Client: The target is the ThiamineS protein from Synergistales: MATLILMPELAGGKEKKIELSIDRPLALCEVLKMGGVDPAIVGVAVCNGKMLSMDEAIQPGDSIKLLPFIGGG

The starting nanobody, numbered sequentially along its chain, is: QVQLQESGGGLVQAGGSLRLSCAVSGSFSEILEAGWYRQAPGKQREFVASITGFGRTRYRDSVKGRFTISRDNAKNTVYLQMNSLKPEDTAVYYCNALILGTDPPGDIYSYWGQGTQVTVSS

Here is the predicted structure of the unmutated complex.
């Protein structure tokens, strides 16, 4: 299970969590698509105290914070 | 504490160029995003440009092709190169940054600079 945490700025309100069943490492961009999150609107992704690139592998059990670009768009 | 210090503003004739700098100092892990806003007297603050830690950029439509945002991670400094300046670019320019904290790790904070005046004369 990986968790996408859409911070309020991206979710348009309260923080939103999306839980995904993955059983192997997947690129962040793939995990975003699985969760219905367009990678183009994500400015920043943070996991385990560091910023992630779109190609970075997401492990089962990871929780990823997502924020938009500064300026919203 | 994290501090953002803008520099590089001033008076320039239309068609000219300026380069703004935003130096980020203090106790932090990394700059996640940084950007520039501007505000002219009597107007709302408006987005100008932003850049992520990996170099993804966005621009206000009216500045595309004229302004370039960049960053130097070794210096923790963000730049705005402003070319082909117009009188309507006159404003106070503010740096904004999303900062990844160190204690606790993973907290994200937003900081603003004090602003630097850009005046473009016709």
């Amino acid at each position: 299970m990986a968790t996408l945490i859409l911070m309020p700025e991206l979710a348009g309100g309260k923080e939103k969590k999306i839980e995904l069943s993955i059983d192997r490492p997947l690129a962040l961009c793939e995990v975003l698509k699985m969760g219905g999150v367009d990678p183009a609107i994500v400015g920043v992704a943070v996991c385990n105290g560091k910023m992630l690139s779109m190609d970075e592998a997401i492990q089962p059990g990871d929780s990823i914070k997502l924020l938009p670009f500064i300026g919203g768009g | 504490q994290v501090q953002l210090q803008e520099s590089g503003g001033g008076l320039v004739q239309a068609g000219g160029s300026l380069r703004l700098s935003c130096a980020v100092s203090g106790s932090f892990s990394e700059i996640l995003e940084a950007g520039w806003y501007r505000q002219a007297p009597g107007k709302q603050r408006e987005f100008v440009a932003s850049i992520t830690g990996f170099g993804r950029t966005r621009y206000r439509d009216s500045v595309k092709g004229r302004f370039t945002i960049s960053r130097d991670n070794a210096k923790n400094t963000v730049y705005l190169q402003m070319n082909s300046l117009k009188p309507e670019d006159t404003a106070v320019y503010y740096c904004n940054a999303l900062i990844l904290g160190t204690d606790p790790p993973g907290d994200i904070y937003s900081y603003w600079g004090q602003g630097t005046q850009v005046t473009v004369s016709s």

Consultant: All the structures and binding outcomes here are computed rather than measured.

Client: Does the S50E candidate gain or lose affinity relative to the starting design?

Consultant: It loses predicted affinity. The binder's Ser50, in CDR2, rests against the target's Ile70 and hydrogen-bonds to its backbone. With glutamate there is no reliable model of the complex, so I can only infer that a longer, charged side chain fits badly beside that hydrophobic residue. The starting design remains the baseline.

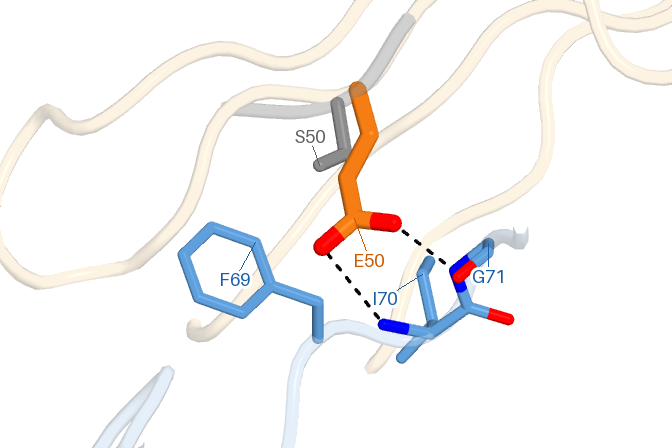
S50E, with the old side chain in gray, the new one in orange, and the target's Phe69, Ile70 and Gly71 in blue. Only one of the repeated predictions is pictured each time, with dashes for its possible hydrogen bonds; the text follows the consensus of the predictions, so the two can differ.

Client: Is binding up, down or flat after N96R?

Consultant: Flat, by prediction. The binder's Asn96, in CDR3, only grazes the target's Ile70, and arginine does the same, finding no partner for its charge. The binder's Phe47 also loses its packing against Ile70, with no clear net cost. The mutation is not kept.

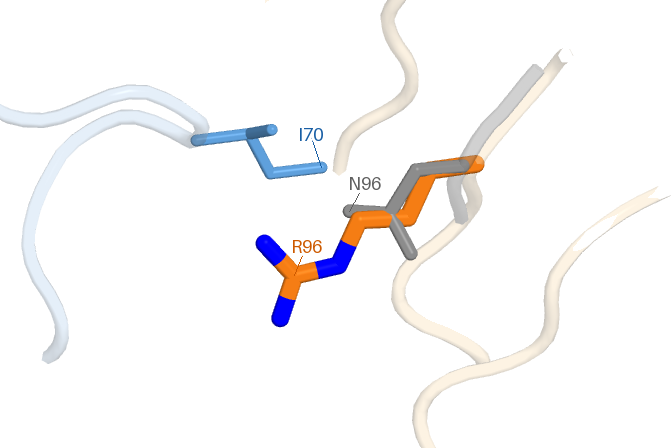
N96R beside the target's Ile70.

Client: Is S50K a favourable change?

Consultant: No, it is predicted to be strongly unfavourable, and the binder's placement becomes uncertain. Since both a negative and a positive replacement do worse, the sign of the charge is probably not the issue. The site seems to suit serine's short reach to the backbone of the target's Ile70.

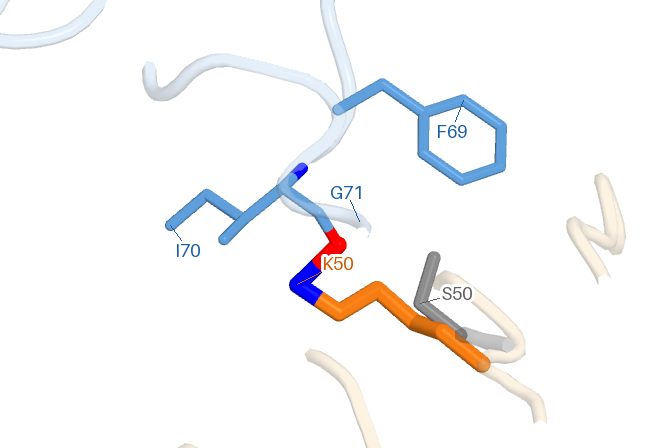
S50K with the target's Phe69, Ile70 and Gly71.

Client: Is F54Y likely to make the binder stickier?

Consultant: No, modelled binding is about unchanged. The binder's Phe54, in CDR2, lies against the target's Met51, Leu52 and Ser53. Tyrosine trades Ser53 for Val44 and hydrogen-bonds to the target backbone at Ala45 and Leu52, while the binder's Ile108 meets the target's Leu67. The new bonds may only repay the cost of taking polar groups out of water. Phe54 stays in the baseline.

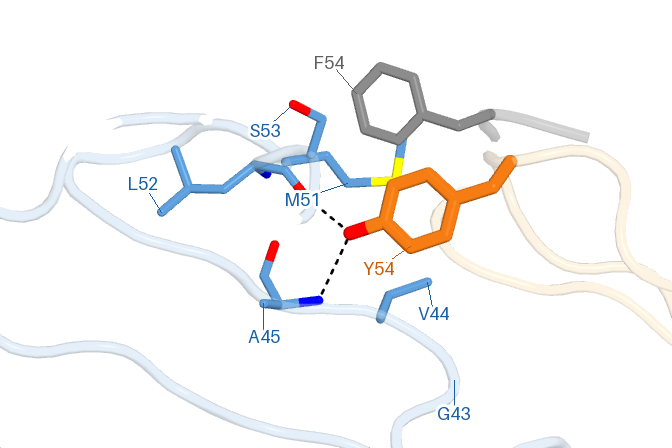
F54Y among the target's Val44, Ala45, Met51, Leu52 and Ser53.

Client: Does the candidate with G53H and L100Q gain or lose affinity?

Consultant: It is predicted to lose affinity. In the baseline, the binder's Gly53 in CDR2 just brushes the target's Met51, and its Leu100 in CDR3 leans on the target's Lys50. One mutation adds bulk and the other makes a hydrophobic side chain polar. The candidate has no dependable structure, and this pair alone cannot show which matters.

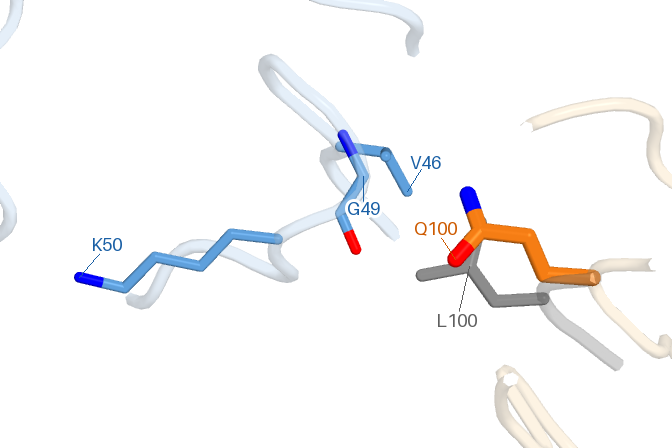
L100Q near the target's Val46, Gly49 and Lys50.

Client: Up, down or flat after T52I with L100F?

Consultant: Down, in the prediction. The binder's Thr52, in CDR2, sits against the target's Gly43 and Phe69, and its Leu100 against the target's Lys50. Both replacements are larger and hydrophobic, so crowding is plausible. Without a trustworthy arrangement of the complex or either mutation on its own, I cannot assign the loss.

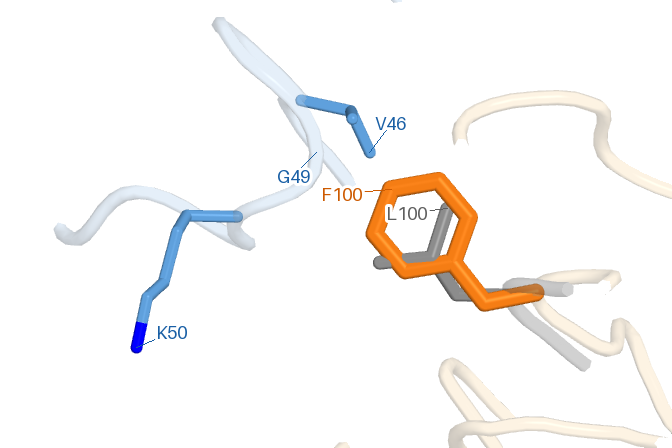
L100F near the target's Val46, Gly49 and Lys50.

Client: Is S29W together with T52Y favourable?

Consultant: No, the computed loss is large, and the binder cannot be placed with confidence. Its Ser29, in CDR1, originally only skims the target's Gly49, while its Thr52 is already seated on the target's Gly43 and Phe69. There may be no room for a ring at position 52, though the tryptophan could contribute too.

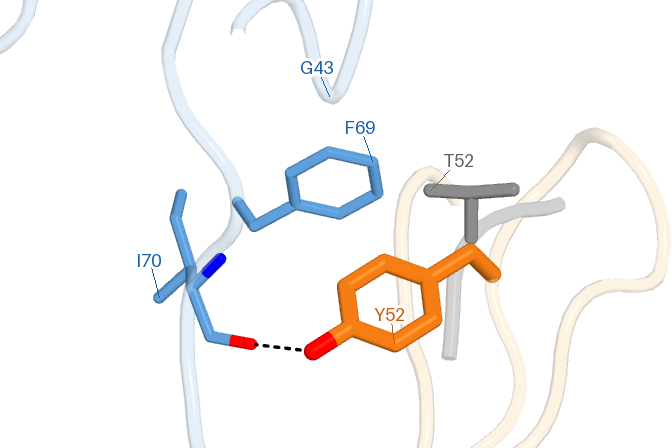
T52Y with the target's Gly43, Phe69 and Ile70.

Client: Is L98Y likely to make the binder stickier?

Consultant: Yes, it is predicted to be stickier, and this candidate becomes the baseline. The binder's Leu98, in CDR3, packs only against the target's Ile70. Tyrosine keeps that contact, extends to the target's Leu67 and Glu9, and hydrogen-bonds to Glu9. A ring tipped with a hydroxyl seems well suited to a hydrophobic patch with an acidic edge. Further along CDR3, Asp107 gains a salt bridge to the target's Lys65, and the binder's Ile108 settles against Lys65 and Leu67, so the benefit may be spread across the loop.

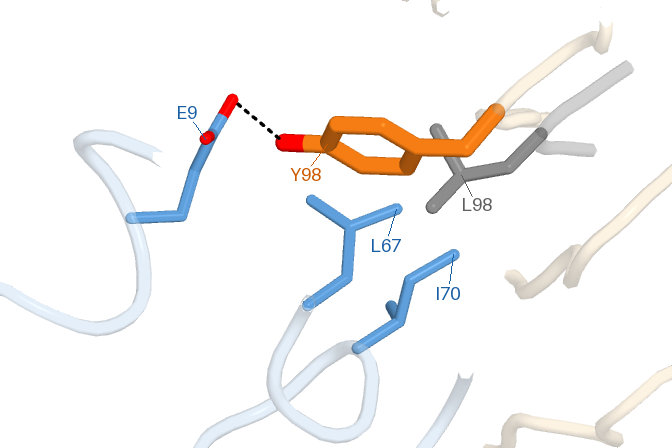
L98Y with the target's Glu9, Leu67 and Ile70.

Client: Does T52W gain or lose affinity against that baseline?

Consultant: It loses a great deal of predicted affinity. Tryptophan still touches the target's Phe69 but gives up threonine's contact with Gly43, and the binder's Arg56 comes off Phe69. This single mutation suggests that a bulky residue here disrupts the local fit, consistent with the pairs containing isoleucine and tyrosine.

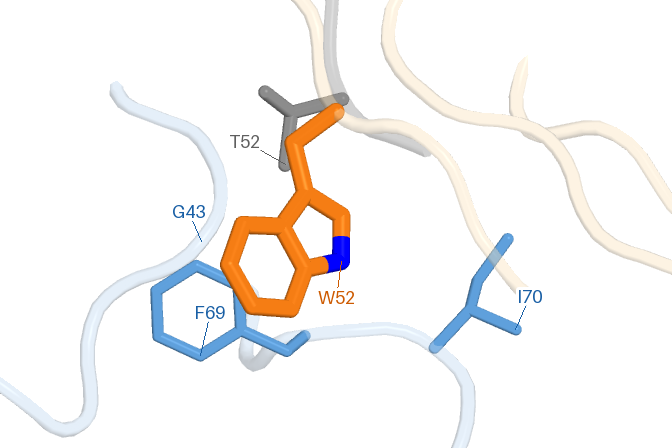
T52W with the target's Gly43, Phe69 and Ile70.

Client: Up, down or flat after G106D?

Consultant: Up, as modelled. The binder's Gly106, in CDR3, hydrogen-bonds through its backbone to the target's Lys65. Aspartate preserves that bond and adds others to the target backbone at Asn48 and Gly49. The binder's Glu30 also gains packing against the target's Met51. A carboxylate can accept hydrogen bonds from backbone amides, which may help fasten CDR3 to this target loop. G106D joins L98Y in the baseline.

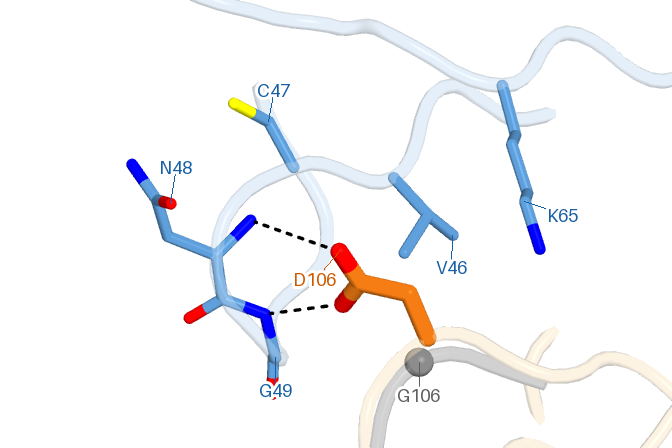
G106D beside the target's Asn48, Gly49 and Lys65.

Client: Is L100Q favourable on its own?

Consultant: No, it is predicted to be unfavourable. The binder's Leu100 now lies against the target's Val46 and Gly49. Glutamine keeps only Gly49, and the binder's Asp106 loses its bond to the target's Asn48. Valine probably makes a better neighbour for leucine than for a polar amide, and Leu100 stays.

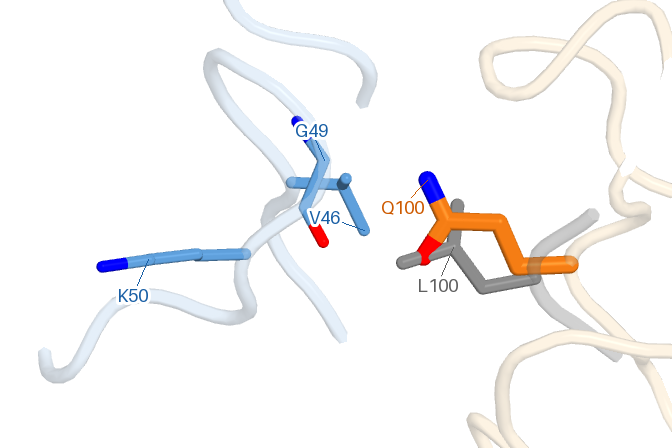
L100Q with the target's Val46, Gly49 and Lys50.

Client: Are G53V and R56W together likely to make it stickier?

Consultant: No, it is expected to be less sticky. Valine makes fuller contact with the target's Met51 than glycine does, but tryptophan scarcely reaches the target's Phe69, where arginine packs. The binder's Phe54 also loses the target's Leu52 and Ser53, although the binder's Leu32 picks up the target's Leu67. The losses along CDR2 seem to outweigh the gains, and either mutation could be responsible.

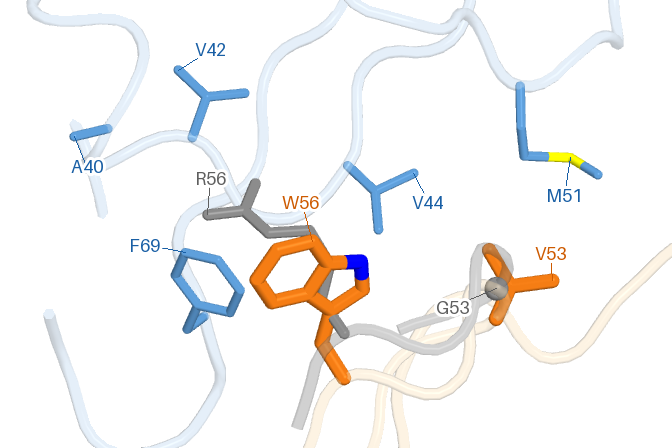
G53V and R56W with the target's Val42, Val44, Met51 and Phe69.

Client: Does G35E gain or lose affinity?

Consultant: Predicted affinity falls sharply. The binder's Gly35, in CDR1, is only just in touch with the target's Ile70. Glutamate meets the target's Gly71 instead, and the binder shifts. Its Leu32, Glu33 and Tyr37 lose packing against the target's Val46, Val44 and Ile70, respectively. New contacts form with the target's Ile70, Gly71 and Gly73, but apparently do not compensate. Glycine probably leaves space that the original fit needs.

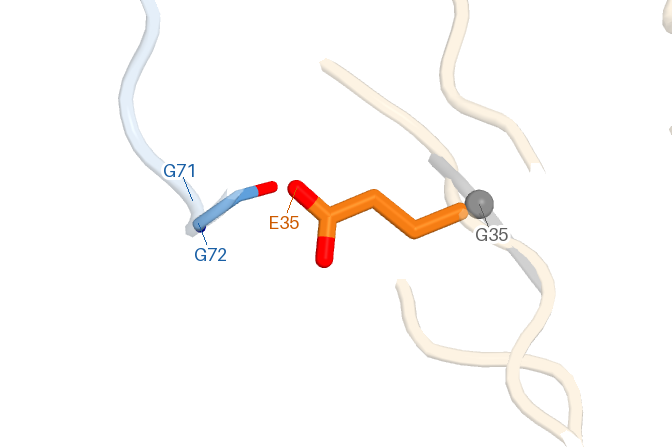
G35E near the target's Gly71 and Gly72, with the old binder laid onto the new pose.

Client: Up, down or flat after L32F with Y98F?

Consultant: Far down in the prediction, with no convincing placement of the binder. In the baseline, Leu32 in CDR1 nestles against the target's Val44, Val46 and Met51, where a rigid ring may not fit. Y98F removes the hydroxyl that bonds to the target's Glu9. Either could hurt, and the pair does not separate them.

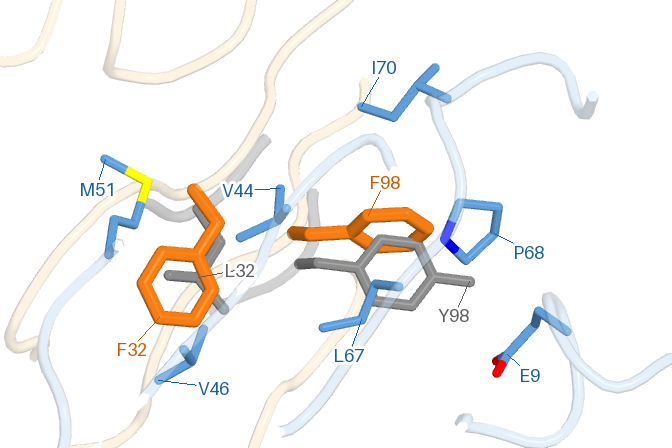
L32F and Y98F with the target's Glu9, Val44, Val46, Met51, Leu67 and Ile70.

Client: Is S50P with R56N favourable?

Consultant: No, it is computed to be highly unfavourable. Proline still touches the target's Ile70 but lacks serine's hydrogen bond to its backbone, and the binder's Phe47 loses contact with Ile70. Asparagine, like arginine, rests on the target's Phe69. The other mutations at position 50 make proline a reasonable suspect, but R56N is not cleared.

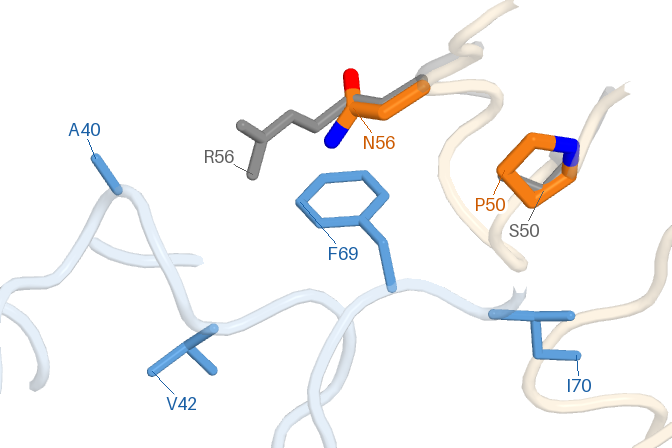
S50P and R56N with the target's Val42, Phe69 and Ile70.

Client: Are F54L and D106E together likely to make it stickier?

Consultant: Yes, it is predicted to be stickier, and both are kept. Leucine retains phenylalanine's contacts with the target's Met51 and Ser53 but drops Leu52. Glutamate keeps the bonds to the target's Gly49 and Lys65, and packs against Asn48 instead of bonding to its backbone. The binder's Thr52 and Ile108 also gain contacts with the target's Val44 and Met7, respectively. The two loops may sit more snugly, but the contacts do not clearly explain the gain, and neither mutation can take the credit alone.

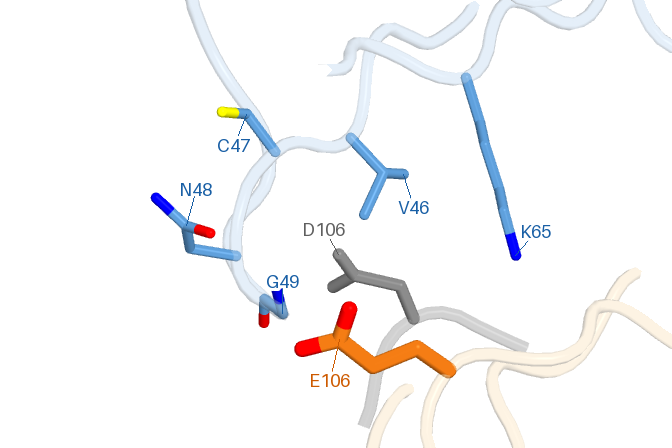
D106E beside the target's Asn48, Gly49 and Lys65.

Client: Which design is best overall?

Consultant: The one carrying F54L, L98Y and G106E, which is predicted to bind far better than the start, with a confidently modelled interface. Its sequence is: QVQLQESGGGLVQAGGSLRLSCAVSGSFSEILEAGWYRQAPGKQREFVASITGLGRTRYRDSVKGRFTISRDNAKNTVYLQMNSLKPEDTAVYYCNAYILGTDPPEDIYSYWGQGTQVTVSS

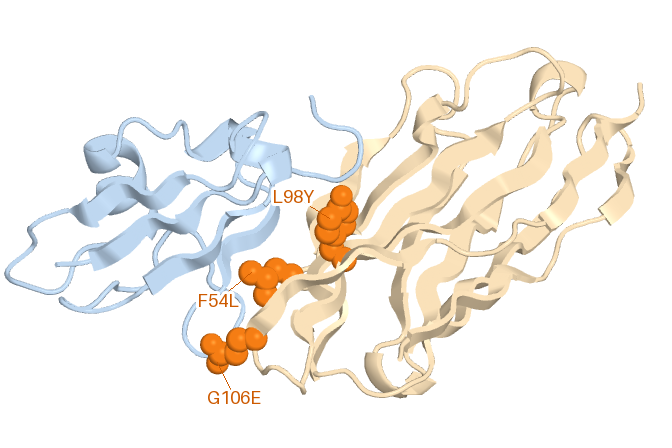
The final complex, with the target in pale blue, the binder in pale orange, and the side chains that differ from the start as orange spheres.

Client: What does this target want from a binder?

Consultant: The predictions favour a close fit around the target's tail, from Phe69 onward. The binder's Glu33, Tyr37, Phe47 and Ser50 surround the target's Ile70, while its Thr52, Arg56 and Arg58 meet the target's Phe69. Several of these also hydrogen-bond to the target's backbone. Leucines at binder positions 32, 54 and 100 cover the hydrophobic surface formed by the target's Val44, Val46 and Met51, although position 54 also tolerates aromatic rings.

In CDR3, they favour tyrosine at 98 to span the target's Glu9, Leu67 and Ile70, and an acidic residue at 106 beside the target's Asn48 and Gly49. The binder's Asp107 pairs with the target's Lys65, and its Ile108 adds hydrophobic packing nearby.

They argue against long charged side chains at binder position 50, a large ring at 52, glutamate in place of Gly35, and glutamine in place of Leu100. Overall, they favour keeping the small residues next to the target's tail small, and adding reach from CDR3 where a polar group has a partner.